User: The target is a hemerythrin-like domain-containing protein from an unclassified Limnohabitans, possibly a single domain of it.

Target sequence: MNTSTTSIHWSDDFLLGFGPMDETHQEFVSCIAAIQNAAPQDCLVLMDQLLEHATAHFQQEDDWMMATEFPPRTCHMDEHAAVLASITGVRELAIQGAPEKCLPLANELARWFPSHADHLDSALSHWMCKIKYDAKPLVFKRSVAHVTS

Starting nanobody: QVQLQESGGGLVQAGGSLRLSCAASGRTPIIFLMGWFRQAPGKEREFVATIRKVTGRTYYTDSVKGRFTISRDNAKNTVYLQMNSLKPDDTAVYYCAASLSARGGYMALGSKIYWGQGTQVTVSS

This is the structural model for those sequences.
Amino acid sequence: MNTSTTSIHWSDDFLLGFGPMDETHQEFVSCIAAIQNAAPQDCLVLMDQLLEHATAHFQQEDDWMMATEFPPRTCHMDEHAAVLASITGVRELAIQGAPEKCLPLANELARWFPSHADHLDSALSHWMCKIKYDAKPLVFKRSVAHVTS
Amino acid sequence: QVQLQESGGGLVQAGGSLRLSCAASGRTPIIFLMGWFRQAPGKEREFVATIRKVTGRTYYTDSVKGRFTISRDNAKNTVYLQMNSLKPDDTAVYYCAASLSARGGYMALGSKIYWGQGTQVTVSS
């Protein structure tokens, strides 16, 4: 029943219809939720994971927008850059001994993401589906032959 | 930090089935991918199957497609490998692996990989 900034929860209302984006969004929501529910001593490791995910997530969307010349790409990409800067800044504060700053950031992301998805990502999702772009998930390609002894 | 415990290995005749389980400890850090690798005597460890824990999307090496199924039970923080139509060439120690990296590929689990101790699967003729 919680639909506010208490703790973000994935639901089918987030689905935009472009599979590669929908998968990434589901994982991104789980990153935000994990920080919202974490003890302060776990926040730095979760912030590292959030930053890694958000970096890859936004880069993939930015690459799609540039490759297809999506008309409103500059405004969308600027918003991605601003969010990454905020995540990076709060991560630095956590490293410097202020992990309590992680929860307010996660709450802000939980409020920001649904509107971002509904407006900016929805437009991109519609654009990608209209042009029938066949994007392969780069994060699933093999990058190491074997992990052994 | 992350601990993985495999079970379910054993001896089975060709054509038979086994189900492997791997339970992961803890909720932090987030595990994005879990999977199975195997290592036969004298060979390098090779990829078998992975699953994305959050979405459930799966990937398989070609030699097991159609015979093996990876699945998950997130409530138990556990993944399973159902192995059907087993062949002697499937004989190996099977290792559960977990990746903490969102950037890892389906065959490469990224730069931070945690491994189980392994469970022996032996398929007799």
């Amino acid at each position: 029943m919680n639909t506010s900034t208490t703790s973000i929860h994935w639901s089918d209302d987030f689905l935009l219809g472009f599979g590669p984006m929908d998968e990434t969004h589901q994982e991104f929501v789980s990153c935000i939720a994990a920080i919202q529910n974490a003890a302060p001593q776990d926040c730095l490791v979760l912030m590292d994971q959030l930053l890694e995910h958000a970096t890859a997530h936004f880069q993939q969307e930015d690459d799609w927008m540039m490759a297809t010349e999506f008309p409103p790409r500059t405004c969308h990409m600027d918003e991605h850059a601003a969010v990454l800067a905020s995540i990076t800044g709060v991560r630095e504060l956590a490293i410097q001994g202020a992990p309590e700053k992680c929860l307010p950031l996660a709450n802000e992301l939980a409020r920001w993401f649904p509107s971002h998805a509904d407006h900016l990502d929805s437009a991109l999702s519609h654009w990608m589906c209209k042009i029938k772009y066949d994007a392969k998930p780069l994060v699933f390609k093999r990058s190491v032959a074997h992990v052994t002894s | 930090q992350v601990q993985l415990q495999e079970s379910g290995g054993g001896l089975v005749q060709a054509g038979g089935s086994l189900r492997l389980s791997c339970a992961a400890s803890g909720r932090t850090p987030i595990i994005f991918l879990m999977g199975w690798f195997r290592q036969a005597p004298g060979k390098e460890r090779e990829f078998v199957a992975t699953i994305r824990k959050v979405t459930g999307r799966t990937y398989y090496t070609d030699s097991v497609k159609g015979r093996f199924t990876i699945s998950r039970d997130n409530a138990k923080n556990t993944v399973y490998l159902q192995m059907n139509s087993l062949k002697p060439d499937d004989t190996a120690v099977y290792y559960c692996a977990a990746s903490l990296s969102a950037r890892g590929g389906y065959m490469a689990l990224g730069s931070k990989i945690y491994w189980g101790q392994g469970t022996q699967v032996t398929v007799s003729s």

Where is the site?

Expert: On the target's helices, where acidic Glu23, Glu27, Asp42 and Glu52 accompany nonpolar Cys31, Ala34, Val45 and Leu46. Numbering is sequential along each chain, with no antibody scheme. Every structure and outcome here is computed, not measured.

User: With the starting nanobody as the reference, what does P29L/R57H do?

Expert: Predicted affinity falls. In the binder's CDR1, Leu29 rests against target Val45, which proline only grazed. In CDR2, however, His57 trades arginine's salt bridge with target Glu23 for a hydrogen bond, and the pose shifts. Losing the charge pair may be the cost.

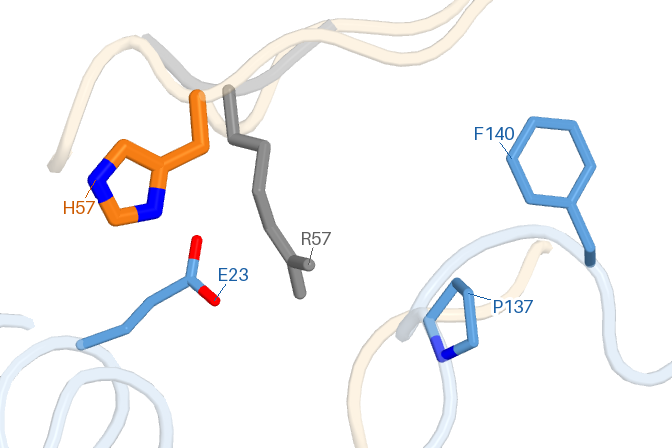
R57H by target Glu23, with the old side chain gray, the new one orange and target residues blue. Only one of the repeated predictions is pictured each time, with dashes for its possible hydrogen bonds; only those that persist from model to model count as bonds in the text.

User: And P29V/V54I?

Expert: This mutant is expected to be a stronger binder and becomes the reference. Binder Val29 settles against target Val45. In CDR2, Ile54 keeps valine's contacts with target Gln26 and Glu27 and also reaches Ser30. Either snugger fit could be responsible.

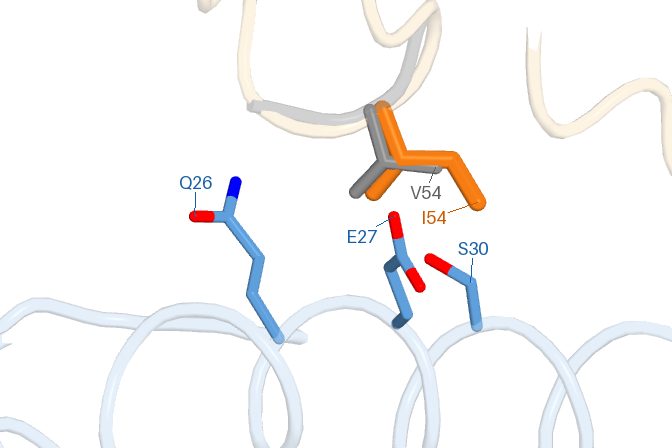
V54I with target Gln26, Glu27 and Ser30.

User: What about S101N/R103E, in CDR3?

Expert: It ranks worse. Binder Asn101 preserves serine's hydrogen bond to target Glu52, but Glu103 lies against Ala56 where arginine met Glu52. The pose moves, and binder Ala102 loses its backbone bond to Glu52. Repulsion between the glutamates is plausible.

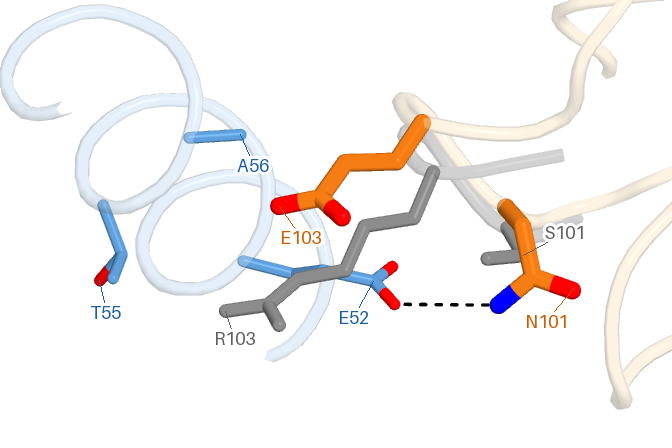
R103E and S101N near target Glu52, Thr55 and Ala56.

User: How does A102S/A108E fare?

Expert: The modelled interaction gets stronger, so both CDR3 substitutions carry forward. Binder Ser102 retains alanine's backbone bond to target Glu52 and contact with His53, while its hydroxyl adds a hydrogen bond to Glu52. That is the likelier cause, since position 108 has no lasting target contact before or after.

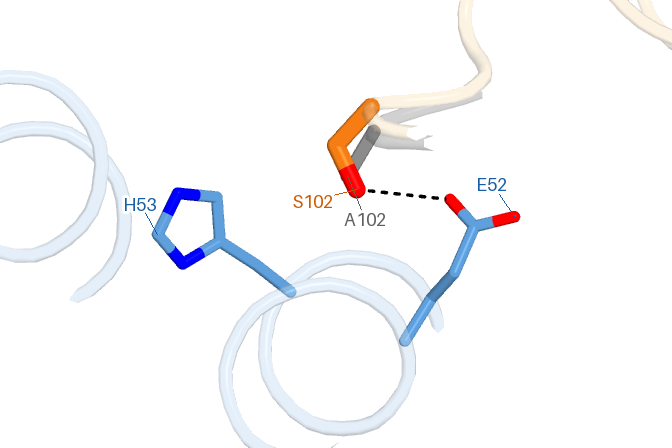
A102S beside target Glu52 and His53.

User: What happens with V29N/F32Q/R57K?

Expert: Predicted affinity falls sharply. Binder Asn29 leaves target Val45 to hydrogen-bond with Asp42, and Lys57 keeps the Glu23 salt bridge. In CDR1, Phe32 covered target Glu27, Cys31, Gln49 and His53, whereas Gln32 engages only Gln49. Binder Ile30 also loses much of its packing, suggesting that new polar bonds cannot replace this nonpolar cover.

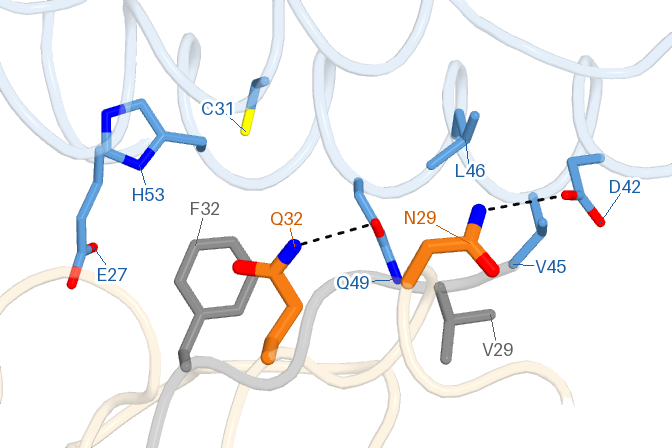
F32Q and V29N with target residues including Cys31, Asp42, Val45 and Gln49.

User: And L100Y/R103Y?

Expert: It is a much poorer predicted binder. In CDR3, Tyr100 keeps the backbone bond to target Gln49, but Tyr103 gives up arginine's salt bridge with Glu52 to lie against Ala56 and Leu138. The binder shifts, losing Ser102's side-chain bond and Val29's packing. The rings may be too bulky here.

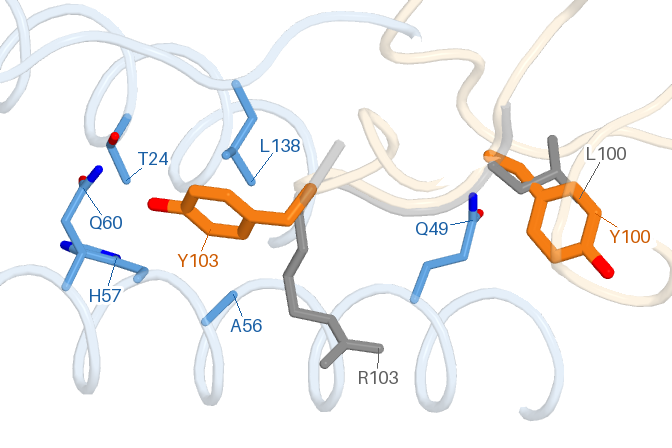
R103Y and L100Y near target Gln49, Ala56 and Leu138, with the old binder laid onto the new pose.

User: What does I54L/L100G give?

Expert: A far weaker modelled interaction. Binder Leu54 loses isoleucine's backbone bond to target Gln26 and its contact with Ser30. Gly100 still bonds to Gln49, but the pose changes. Leucine's different branching or glycine's flexibility could be the reason.

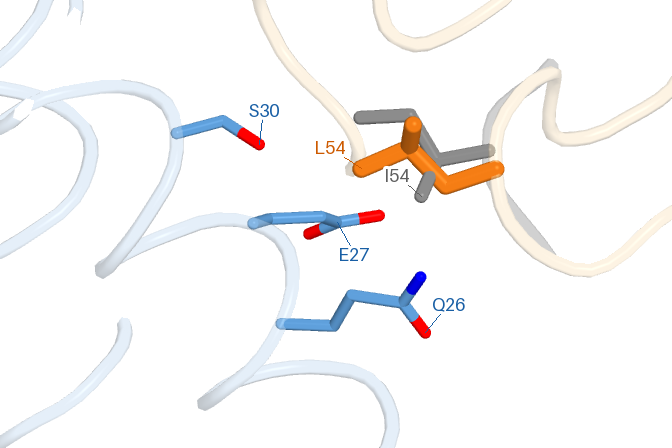
I54L by target Gln26, Glu27 and Ser30, with the old binder placed on the new pose.

User: How about V29P/S102Y?

Expert: This mutant ranks worse. Binder Pro29 only skims target Val45. Tyr102 touches target Thr24, His53 and Ala56 but forfeits serine's hydrogen bonds to Glu52, which the added surface apparently does not repay.

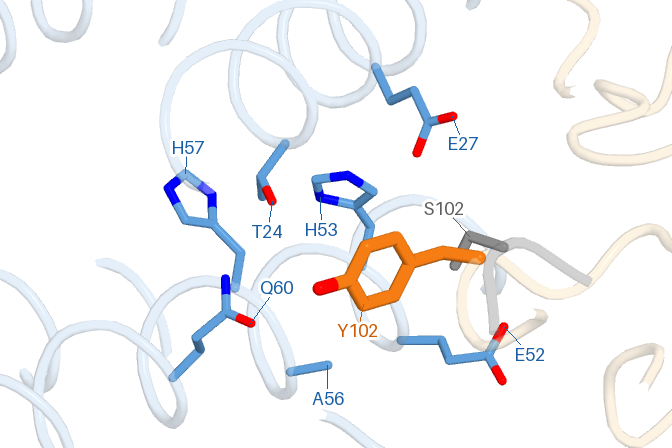
S102Y among target residues including Thr24, Glu52, His53 and Ala56.

User: And F32H/S101H?

Expert: It is expected to be a much weaker binder. Binder His101 maintains the hydrogen bond to target Glu52, but His32 hardly meets the surface phenylalanine covered, and the nanobody repositions. A smaller, more polar ring probably fills that space poorly.

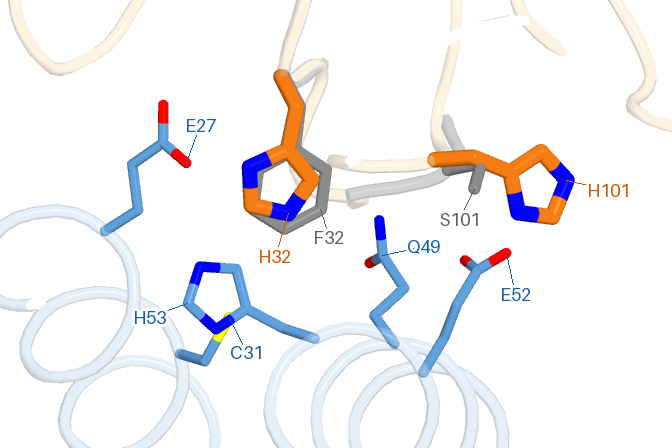
F32H and S101H near target Cys31, Gln49 and Glu52, with the old binder superposed on the new pose.

User: What about I30H/S101H?

Expert: It ranks far worse, and no reliable pose emerges. In the reference, binder Ile30 nestles among target Cys31, Ala34, Leu46 and Gln49, while Ser101 bonds to Glu52. Histidine may suit that largely nonpolar patch badly, though neither substitution is isolated.

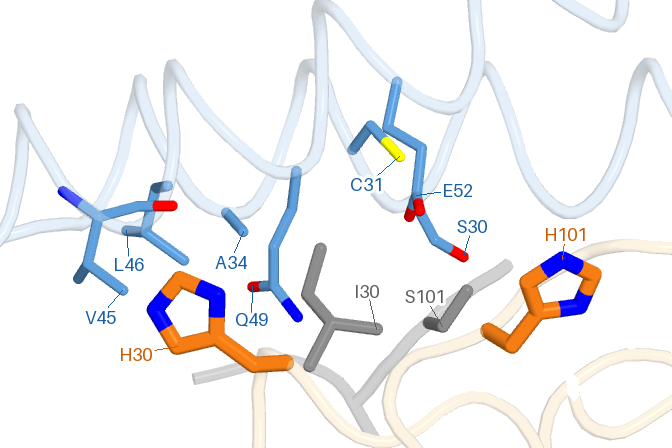
I30H and S101H overlaid on the reference pose, near target Cys31, Ala34, Leu46 and Glu52.

User: How does T28K/I54R/T55Q do?

Expert: Predicted affinity drops steeply. In CDR1, Lys28 loosens threonine's contact with target Asp42. In CDR2, Arg54 hydrogen-bonds to target Ser30 but loses the backbone bond to Gln26, while Gln55 leaves Gln26 and bonds to Glu23 and Glu27. The longer side chains may force the accompanying change in pose.

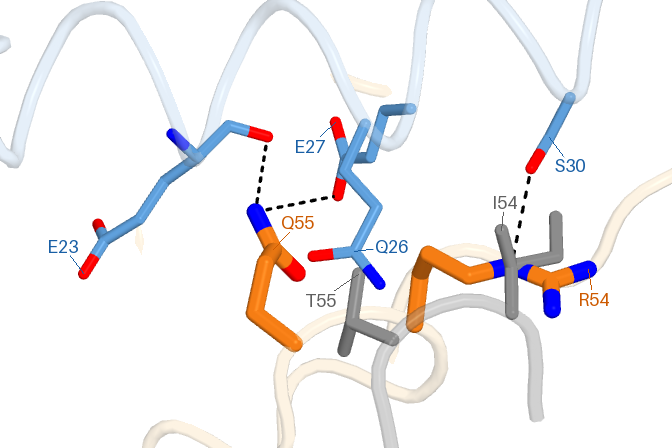
I54R and T55Q with target Glu23, Gln26, Glu27 and Ser30.

User: And K53P/G104D/G105S?

Expert: This is a better predicted binder and the new reference. Binder position 53 in CDR2 and positions 104 and 105 in CDR3 make no persistent target contact before or after, so contacts do not explain it. Adding proline and removing glycines might stiffen the loops.

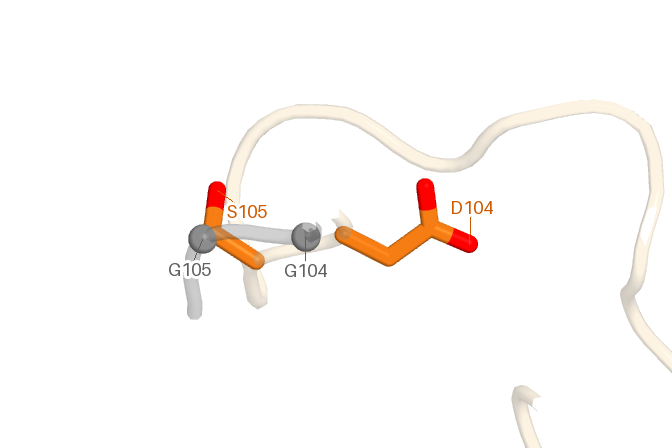
G105S and G104D, with no target residue close enough to draw.

User: What comes of I30D/I54L/T55V?

Expert: The mutant ranks much worse, with its placement uncertain. Asp30 would put a charge into the nonpolar patch binder Ile30 fills, a likely penalty. Leu54 and Val55 also alter the residues lying along target Gln26 and Glu27.

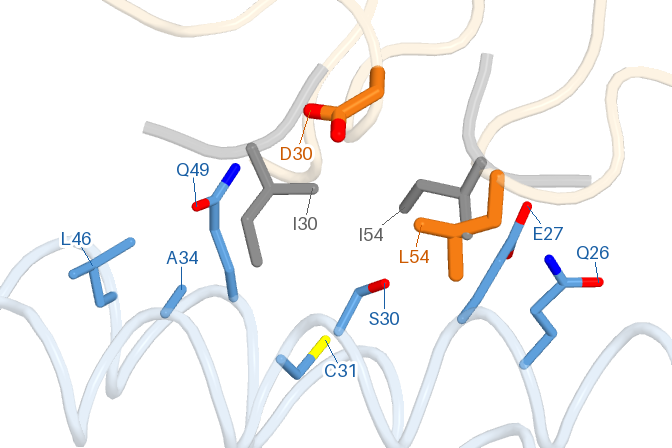
I54L and I30D overlaid on the reference pose, near target Gln26, Cys31, Ala34 and Leu46.

User: And I54A/L100I?

Expert: The modelled interaction gets much weaker. The binder moves, and neither position keeps a stable contact, so the backbone bonds to target Gln26 and Gln49 disappear. Alanine may be too small to hold CDR2 in place, though Ile100 could also contribute.

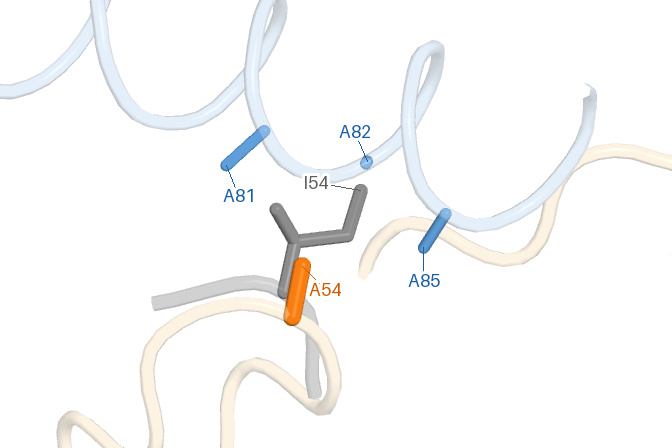
I54A near target Ala81, Ala82 and Ala85, with the old binder laid onto the new pose.

User: What about I30P/I54V?

Expert: Predicted affinity falls a long way. Binder Val54 keeps isoleucine's contacts, but Pro30, while still bonded to target Gln49, loses Cys31 and Leu46. Binder Thr28 and Val29 slip from their usual partners too, making proline the likelier cause.

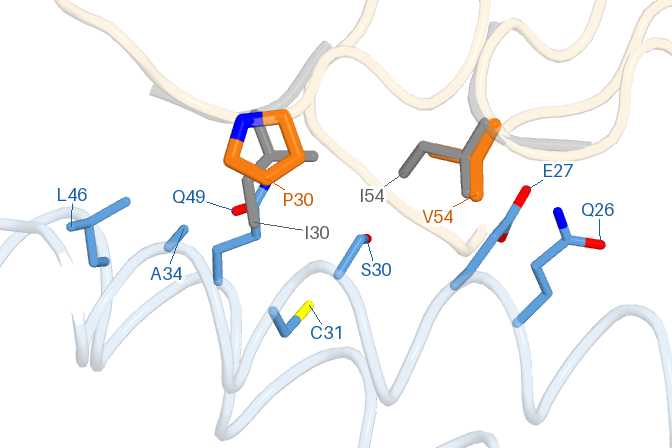
I30P and I54V with target residues including Gln26, Cys31, Leu46 and Gln49.

User: How does V29T/R52Q compare?

Expert: It is a far poorer predicted binder. Binder Thr29 still touches target Val45, but in CDR2, Gln52 merely brushes Glu27, with which arginine formed a salt bridge. Losing that charge pair probably drives the altered pose.

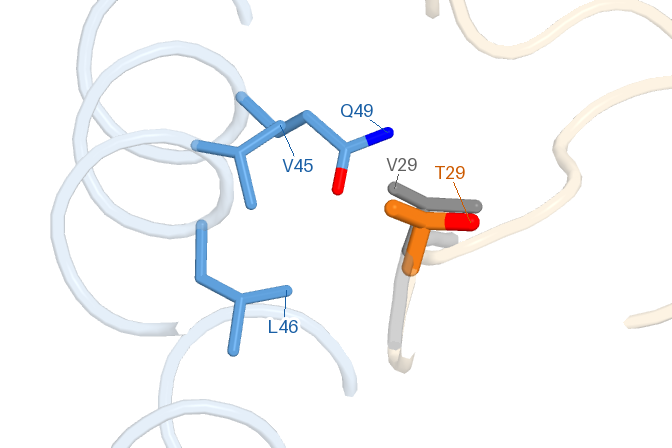
V29T by target Val45, Leu46 and Gln49, with the old binder placed on the new pose.

User: And R27P/F32I/R52T?

Expert: It ranks far worse, without a dependable pose. The substitutions remove binder Arg27, which touches target Val45 from CDR1, along with Phe32's ring and Arg52's salt bridge to Glu27. Their separate costs cannot be told apart.

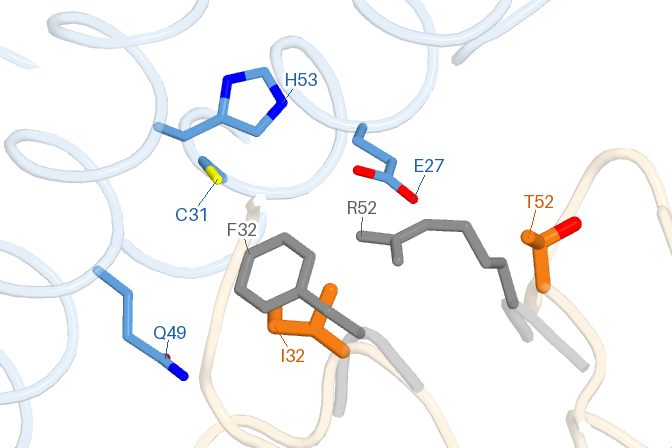
F32I and R52T overlaid on the reference pose, near target Glu27, Cys31, Gln49 and His53.

User: Which design is best overall?

Expert: The one combining P29V/K53P/V54I/A102S/G104D/G105S/A108E. It ranks far better than the start, with a confidently predicted interface.

Final sequence: QVQLQESGGGLVQAGGSLRLSCAASGRTVIIFLMGWFRQAPGKEREFVATIRPITGRTYYTDSVKGRFTISRDNAKNTVYLQMNSLKPDDTAVYYCAASLSSRDSYMELGSKIYWGQGTQVTVSS

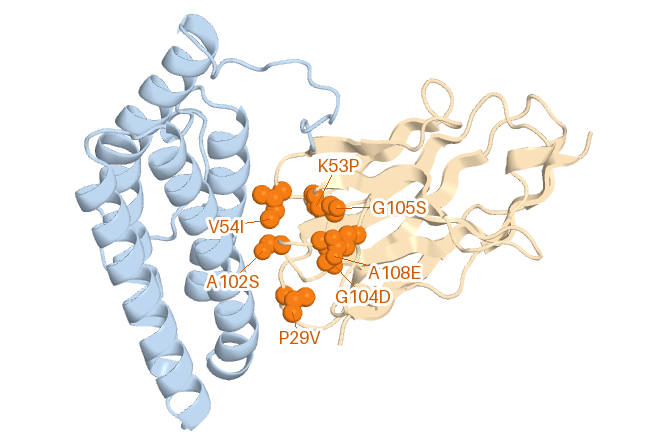
The final complex, with the target pale blue, the binder pale orange and side chains that differ from the start as orange spheres.

User: What does this target want from a binder?

Expert: The predictions favor a nonpolar CDR1, with Val29 against target Val45, Ile30 among Cys31, Ala34 and Leu46, and aromatic Phe32 spanning Glu27 to His53. In CDR2, they favor Arg52 and Arg57 paired with target Glu27 and Glu23, and a beta-branched hydrophobic residue at 54 beside Gln26. In CDR3, they favor Leu100, whose backbone bonds to target Gln49, with small serines at 101 and 102 and Arg103 around Glu52.

They disfavor polar residues or proline at binder position 30, losing phenylalanine at 32, neutralizing those arginines, and bulky rings in CDR3 near target Glu52. Because substitutions come in groups, each of these preferences remains an inference.